Edits to a minibinder against a Metallosphaera CopG family transcriptional regulator

The target is a CopG family transcriptional regulator from Metallosphaera.

Target sequence: MKVVSFKVEKVTAERAWNIIRRDKGRLSNAIRERVERIIKYDMPLVPTSREGKHVIVTVKIPEELFQQIQKFIKERGVTQSELFRSALYLFIEDNKTKLDEINSLSLP

Starting binder sequence: SEDEELLAEAREMVEEFFSPDEQEYVLRKVRREIDEYRRNNGGGDEDDAFDVFSMAMFEVSAELS

The predicted pose of the binder on its target:
């Protein structure tokens, strides 16, 4: 396993951890799955806001995936942090869509 | 030990993200959080200890930012 840290907006990190605690999940698994999806489908990366406080998010990644990540970021001319932040944003977006679907079905 | 391995990883990351004045404080806080978790939860497993470590790094970065 390879330990990776990246900076992200404090509010974004708090939302991600809240989802993890609610669902009793593991943040490393959530990020790994989204990194794999981004690489597999060549998904666009999301720009980071420069406003507000930034904090550290830390995950562990299989070494084989880490090598695939190094190849991906080199070929695309992007940074490792851009990839991991985009994976975190995608994780949050996936949870919003699921919550919206549940709430829509429950409308009075 | 697994905790010593986590703290070795913490030292490498702390050198990247924190000033020299902050580094010992960060490492002490991370160790304290892991030790408190293990005391309160009957040891836990390796993945749970990593999650505590990861949360501690998040919390201390928020405190010092």
């Amino acid at each position: 396993m390879k330990v990776v840290s990246f900076k992200v907006e404090k509010v974004t990190a708090e939302r991600a951890w809240n989802i993890i605690r609610r669902d009793k999940g593991r943040l490393s698994n959530a990020i790994r799955e989204r990194v794999e999806r981004i690489i597999k489908y060549d998904m666009p990366l999301v720009p980071t806001s420069r406003e507000g406080k930034h904090v550290i998010v830390t995950v562990k990644i299989p070494e084989e995936l880490f090598q695939q990540i190094q190849k991906f970021i080199k070929e695309r001319g992007v940074t490792q942090s851009e990839l991991f932040r985009s994976a975190l944003y995608l994780f949050i977006e996936d949870n919003k869509t699921k919550l919206d679907e549940i709430n829509s079905l429950s409308l009075p | 030990s697994e905790d010593e391995e986590l703290l070795a990883e913490a030292r490498e990351m702390v050198e990247e993200f924190f000033s020299p004045d902050e580094q010992e404080y960060v490492l002490r806080k991370v160790r304290r959080e892991i030790d408190e978790y293990r005391r309160n939860n009957g040891g836990g497993d390796e993945d749970d200890a990593f999650d505590v470590f990861s949360m501690a790094m998040f919390e201390v970065s928020a405190e010092l930012s």

All structures and outcomes here are computed rather than measured, so read every effect on binding as a prediction.

1. With methionine in place of Phe53, in the binder's third helix, the variant is predicted to be a better binder than the starting design. Phenylalanine only grazes target Val3 and Thr58, and methionine grazes Thr58 alone, so the contacts do not explain the gain. This variant becomes the template, the best design so far, on which further edits are made.

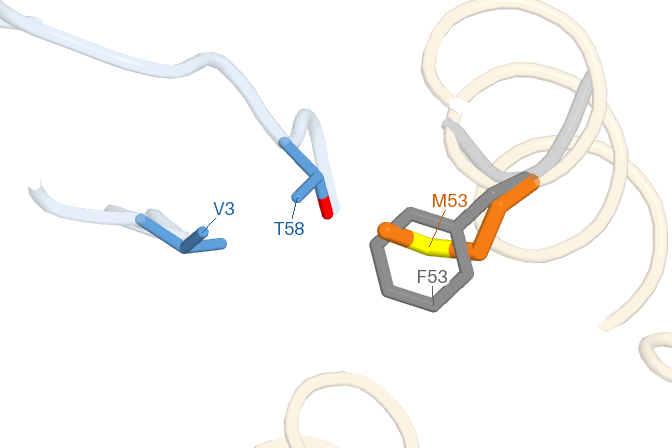
Methionine (orange, new) in place of binder Phe53 (gray, old), with target Val3 and Thr58 in blue. The close-ups each come from a single predicted structure, whose polar contacts are dashed; some don't hold up in repeat predictions, and the text doesn't count them.

2. Isoleucine goes in place of Phe18, in a binder loop, and predicted affinity worsens. Both side chains rest against target Ile56, which binder Met57 now also meets. The smaller, branched side chain may cover this hydrophobic strand residue less well than a ring.

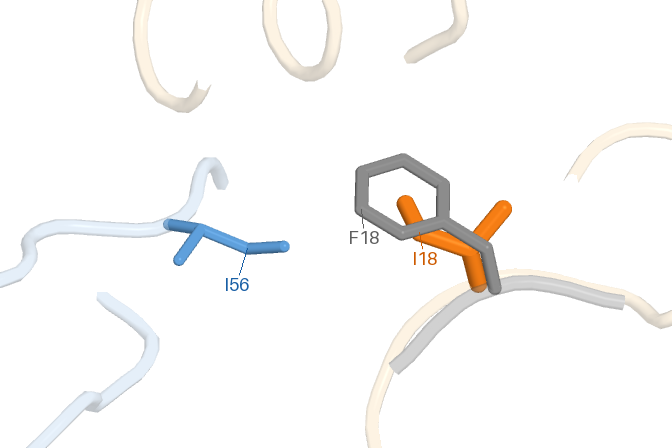
Isoleucine in place of binder Phe18, beside target Ile56.

3. The variant with arginine in place of Met55 and alanine in place of Ser61 is predicted to engage the target far less strongly than the template. No reliable pose emerges. In the template's third helix, Met55 lies against target Trp17, while Ser61 touches target Val55 and Ile56 and hydrogen-bonds to the latter's backbone. Either the added charge or the lost hydroxyl could be responsible.

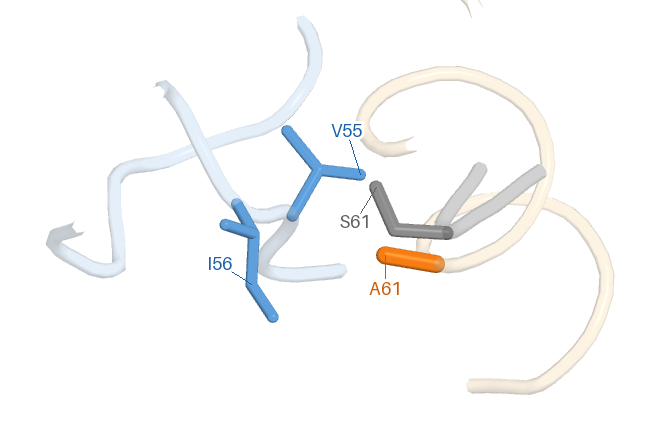
Alanine in place of binder Ser61, with target Val55 and Ile56.

4. Phenylalanine in place of Glu9 and tyrosine in place of Phe50 bring a large predicted loss in complex formation. The binder's placement becomes uncertain. In the template, Glu9 on the first helix touches target Val3, and Phe50 on the third nestles among target Val3, Thr58, Val59 and Lys60. An extra hydroxyl may fit poorly there, but the edits cannot be separated.

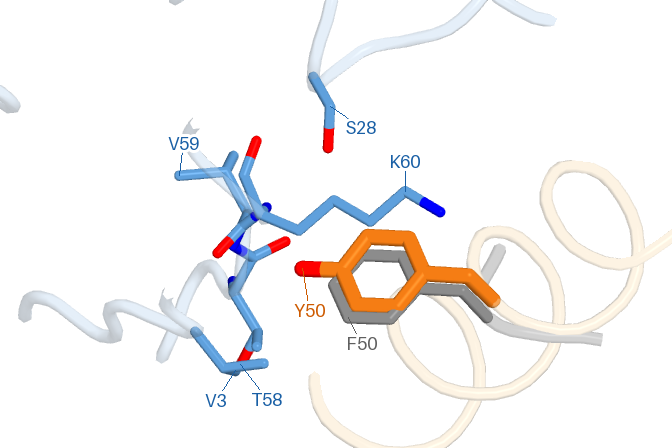
Tyrosine in place of binder Phe50, with target Val3, Ser28, Thr58, Val59 and Lys60.

5. With leucine in place of Phe50, the variant is predicted to be a far worse binder than the template. It has no dependable pose. Leucine is still hydrophobic, which suggests that the site between target Val3 and Lys60 needs the size and flat face of the ring.

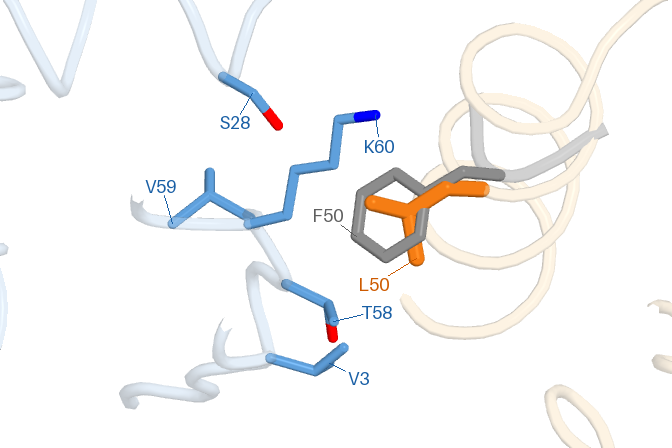
Leucine in place of binder Phe50, with target Val3, Ser28, Thr58, Val59 and Lys60.

6. Arginine goes in place of Phe17, in the binder's first helix, and predicted affinity falls sharply. Phenylalanine spans target Ser5, Lys7 and Ile56, whereas the variant cannot be placed with confidence. Arginine probably sacrifices that packing while bringing a positive charge near Lys7.

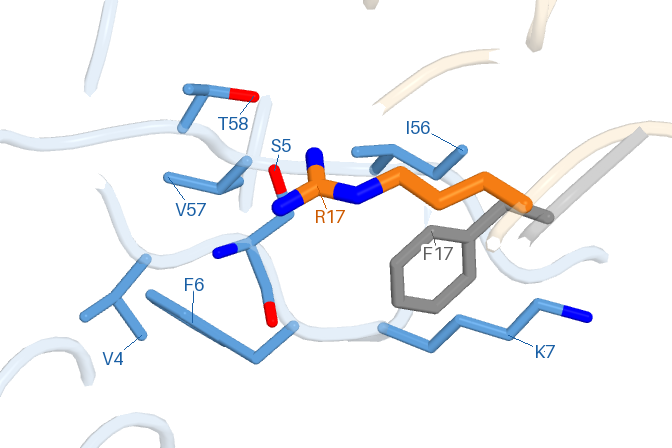
Arginine in place of binder Phe17, overlaid on the template's pose, with target residues including Ser5, Lys7 and Ile56.

7. The variant with asparagine in place of Asp47 and leucine in place of Phe58, both in the third helix, is expected to engage the target less strongly than the template. Asp47's salt bridge to target Lys60 becomes a neutral hydrogen bond, and its backbone hydrogen bond with target Arg26 disappears. Phe58 covers target Ala13, Glu14, Trp17 and Val55, but leucine reaches only Val55. Binder Ser54 and Ser65 also lose their packing against target Trp17 and Lys53, respectively, although binder Ala62 gains a backbone hydrogen bond with Lys53. Either edit could account for the decline.

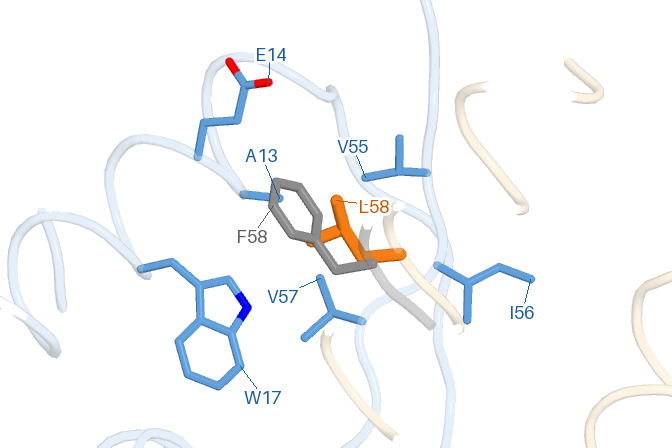
Leucine in place of binder Phe58, with target residues including Ala13, Glu14, Trp17 and Val55.

8. Serine in place of Phe17 and lysine in place of Ser61 bring a large computed loss in complex formation. No convincing pose remains. The first edit removes the ring from target Ser5, Lys7 and Ile56, and the second puts a long, charged side chain where serine bonds to the target backbone. Both could contribute.

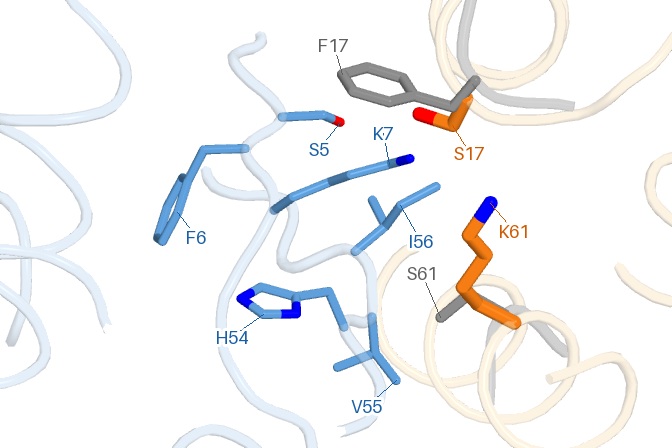
Serine and lysine in place of binder Phe17 and Ser61, overlaid on the template's pose, with target residues including Lys7, Val55 and Ile56.

9. With leucine in place of Ser54, in the third helix, the variant is predicted to bind far worse than the template. Serine fits against target Trp17 and Thr58 and hydrogen-bonds to the Thr58 backbone. Leucine lacks the hydroxyl and is probably too bulky, though the pose is too uncertain to show this.

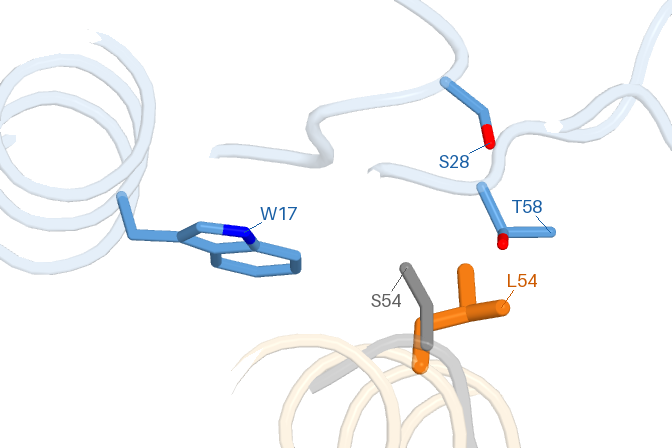
Leucine in place of binder Ser54, with target Trp17, Ser28 and Thr58.

10. Lysine goes in place of Asp51 and threonine in place of Ser54, and predicted affinity drops steeply. The complex has no trustworthy pose. In the template's third helix, Asp51 forms a salt bridge with target Arg26, which lysine would likely repel. Threonine keeps a hydroxyl but adds a methyl group that may crowd target Thr58. Neither edit is tested alone.

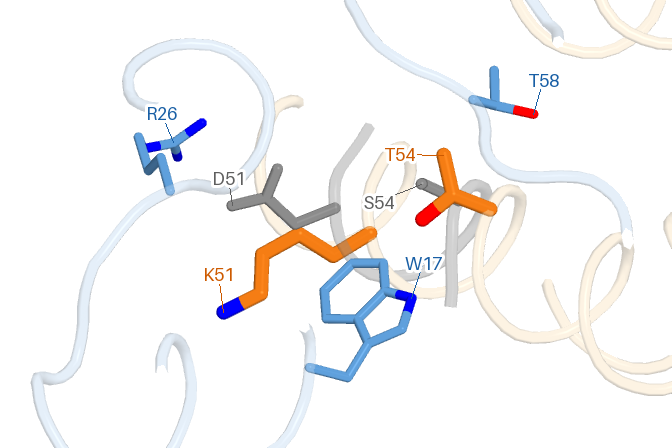
Lysine and threonine in place of binder Asp51 and Ser54, with target Trp17, Arg26 and Thr58.

11. The variant with glutamate in place of Phe50 is predicted to engage the target far less strongly than the template. Its position on the target is unresolved. Despite nearby target Lys60, a carboxylate seems a poor substitute for a ring packed against target Val3 and Val59.

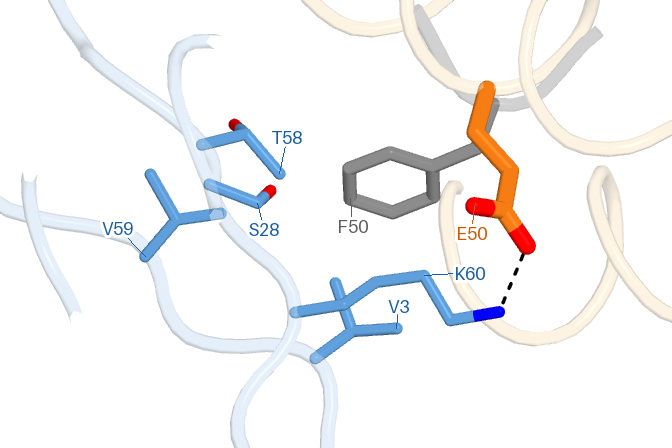
Glutamate in place of binder Phe50, with target Val3, Ser28, Thr58, Val59 and Lys60.

12. Tyrosine in place of Met55 brings a predicted gain in complex formation. Both residues lie against target Trp17, but a rigid aromatic ring plausibly offers the indole a broader surface than flexible methionine does. The template now carries Met53 and Tyr55.

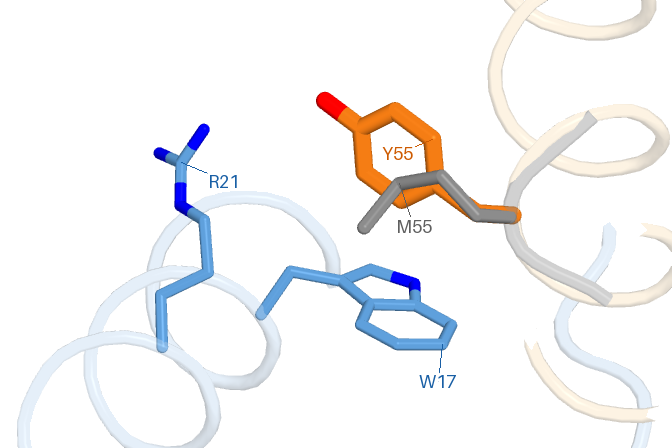
Tyrosine in place of binder Met55, with target Trp17 and Arg21.

13. With valine in place of Phe17 and alanine in place of Asp48, the variant is predicted to be a worse binder than the template. Valine keeps target Ile56 but misses Ser5 and Lys7. Alanine, in the third helix, gives up a salt bridge to target Arg26, although binder Asp47 gains one. Binder Met53 also loses contact with target Thr58. Reduced packing and the missing charge may both matter.

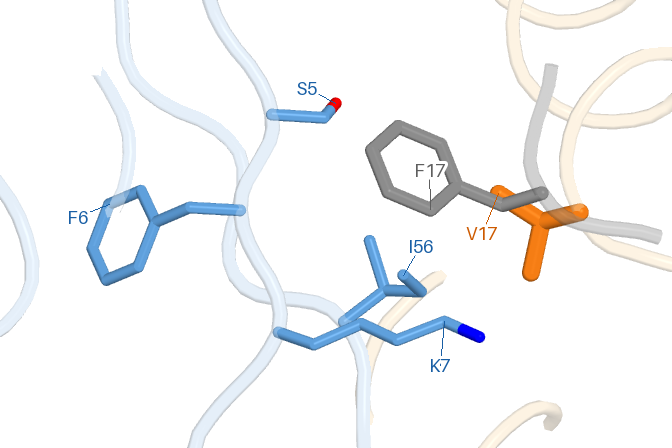
Valine in place of binder Phe17, with target Ser5, Phe6, Lys7 and Ile56.

14. Valine goes in place of Met13 and asparagine in place of Glu46, and predicted affinity improves. In the first helix, valine retains methionine's contact with target Ser5 but not with Val3. Position 46, in the third helix, makes no lasting target contact before or after, and binder Met53 eases off target Thr58. These contacts do not explain the gain, and both edits join the template.

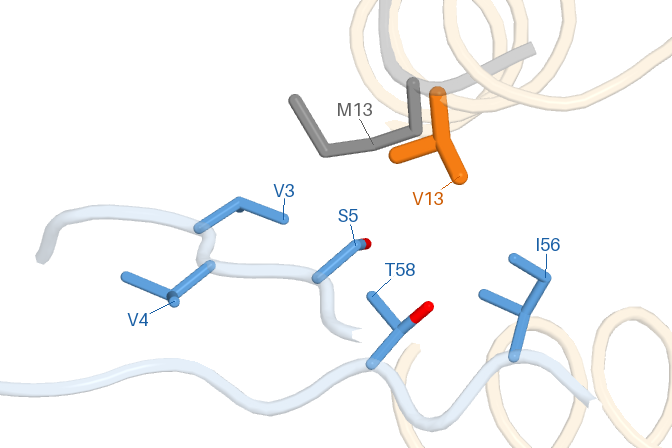
Valine in place of binder Met13, with target residues including Val3, Ser5 and Thr58.

15. The variant with arginine in place of Asp51 is expected to engage the target less strongly than the template. Arginine still touches target Arg26, but a salt bridge has become a close pair of positive charges, so repulsion is the likely cause.

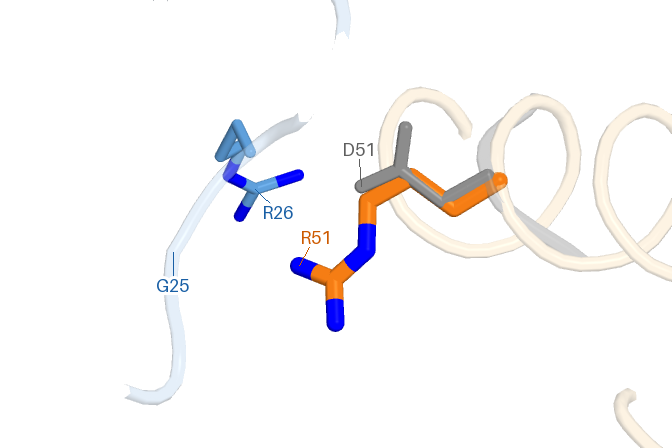
Arginine in place of binder Asp51, with target Gly25 and Arg26.

16. Serine in place of Met53 brings a large predicted loss in complex formation. Methionine only brushes target Thr58 and serine makes no stable target contact, a difference too small to explain the result. A sizeable nonpolar side chain here may support the binder's own fold.

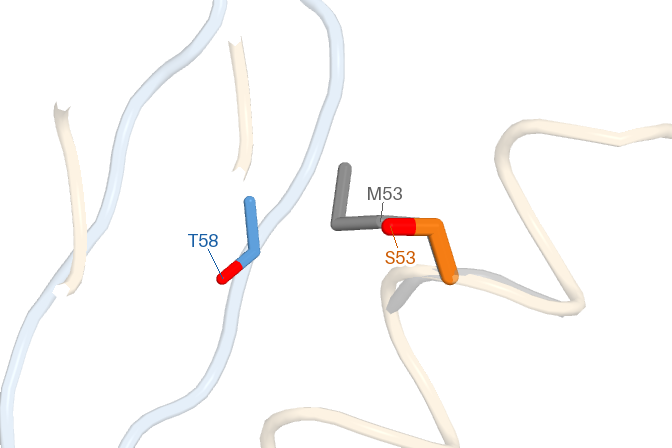
Serine in place of binder Met53, with target Thr58.

17. With glycine in place of Ala10 and histidine in place of Phe17, both in the first helix, the variant is predicted to be about as good a binder as the template. Neither residue at position 10 contacts the target consistently. Histidine stays against target Ile56 and hydrogen-bonds to target Ser5, as binder Glu16 now does. These bonds may offset lost packing between position 17 and target Lys7, and between binder Ser65 and target Lys53. The template is unchanged.

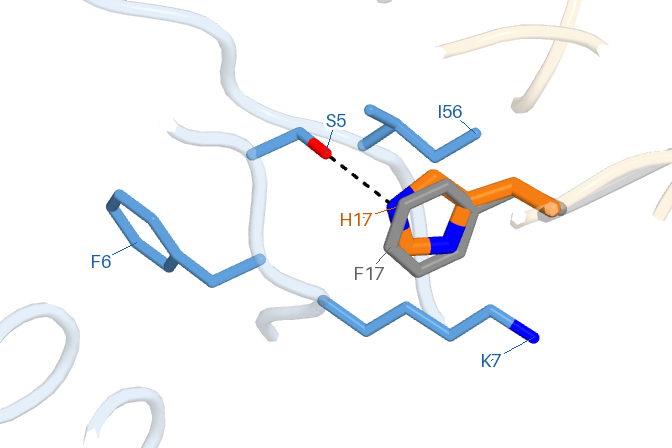
Histidine in place of binder Phe17, with target Ser5, Phe6, Lys7 and Ile56.

18. Leucine goes in place of both Val13 and Phe17, and predicted affinity worsens. Where valine sits against target Ser5, Leu13 only skims Val3, Ser5 and Thr58. Leu17 keeps just target Ile56, and binder Ser65 stops packing against target Lys53. A need for a ring would fit the other variants at position 17, but that edit is not isolated here.

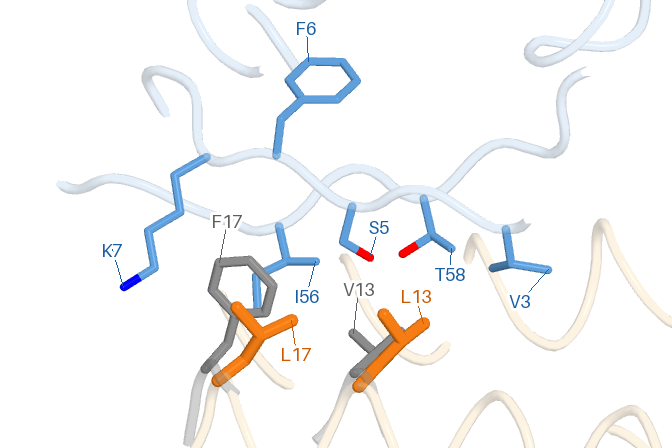
Leucines in place of binder Val13 and Phe17, with target residues including Val3, Ser5, Lys7 and Ile56.

The best design overall is variant 14, which carries Val13, Asn46, Met53 and Tyr55. It is predicted to bind far better than the starting design, with a confidently modelled interface.

Final binder sequence: SEDEELLAEAREVVEEFFSPDEQEYVLRKVRREIDEYRRNNGGGDNDDAFDVMSYAMFEVSAELS

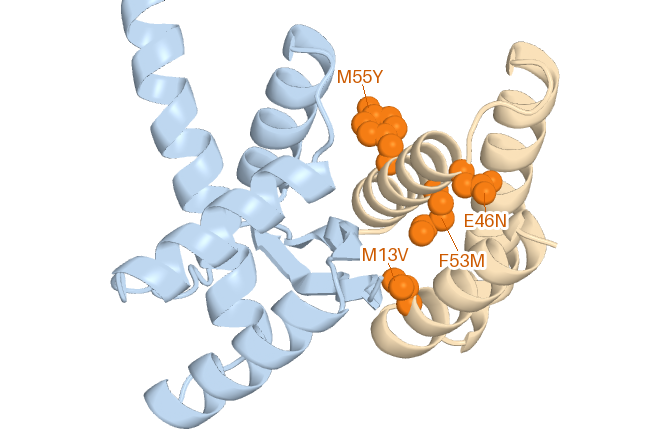
The final complex, with the target pale blue, the binder pale orange and side chains that differ from the start as orange spheres.

The predictions favor a binder that lays rings on this target: Phe50 among target Val3, Thr58, Val59 and Lys60, Tyr55 and Phe58 at target Trp17, and Phe17 and Phe18 at target Ile56. Histidine appears tolerable at binder position 17, at least alongside Gly10.

They also favor small serines at binder positions 54 and 61, which hydrogen-bond to the target's strand backbone, and acidic residues at 47, 48 and 51, facing target Lys60 and Arg26. The evidence for positions 47, 48, 58 and 61 comes only from paired edits. Binder Met53 and the pair of Val13 and Asn46 are favored for reasons the contacts leave open.

The predictions argue against replacing the interface rings with aliphatic or charged side chains, adding bulk at position 54, shrinking position 53 to serine, and placing positive charge opposite target Arg26.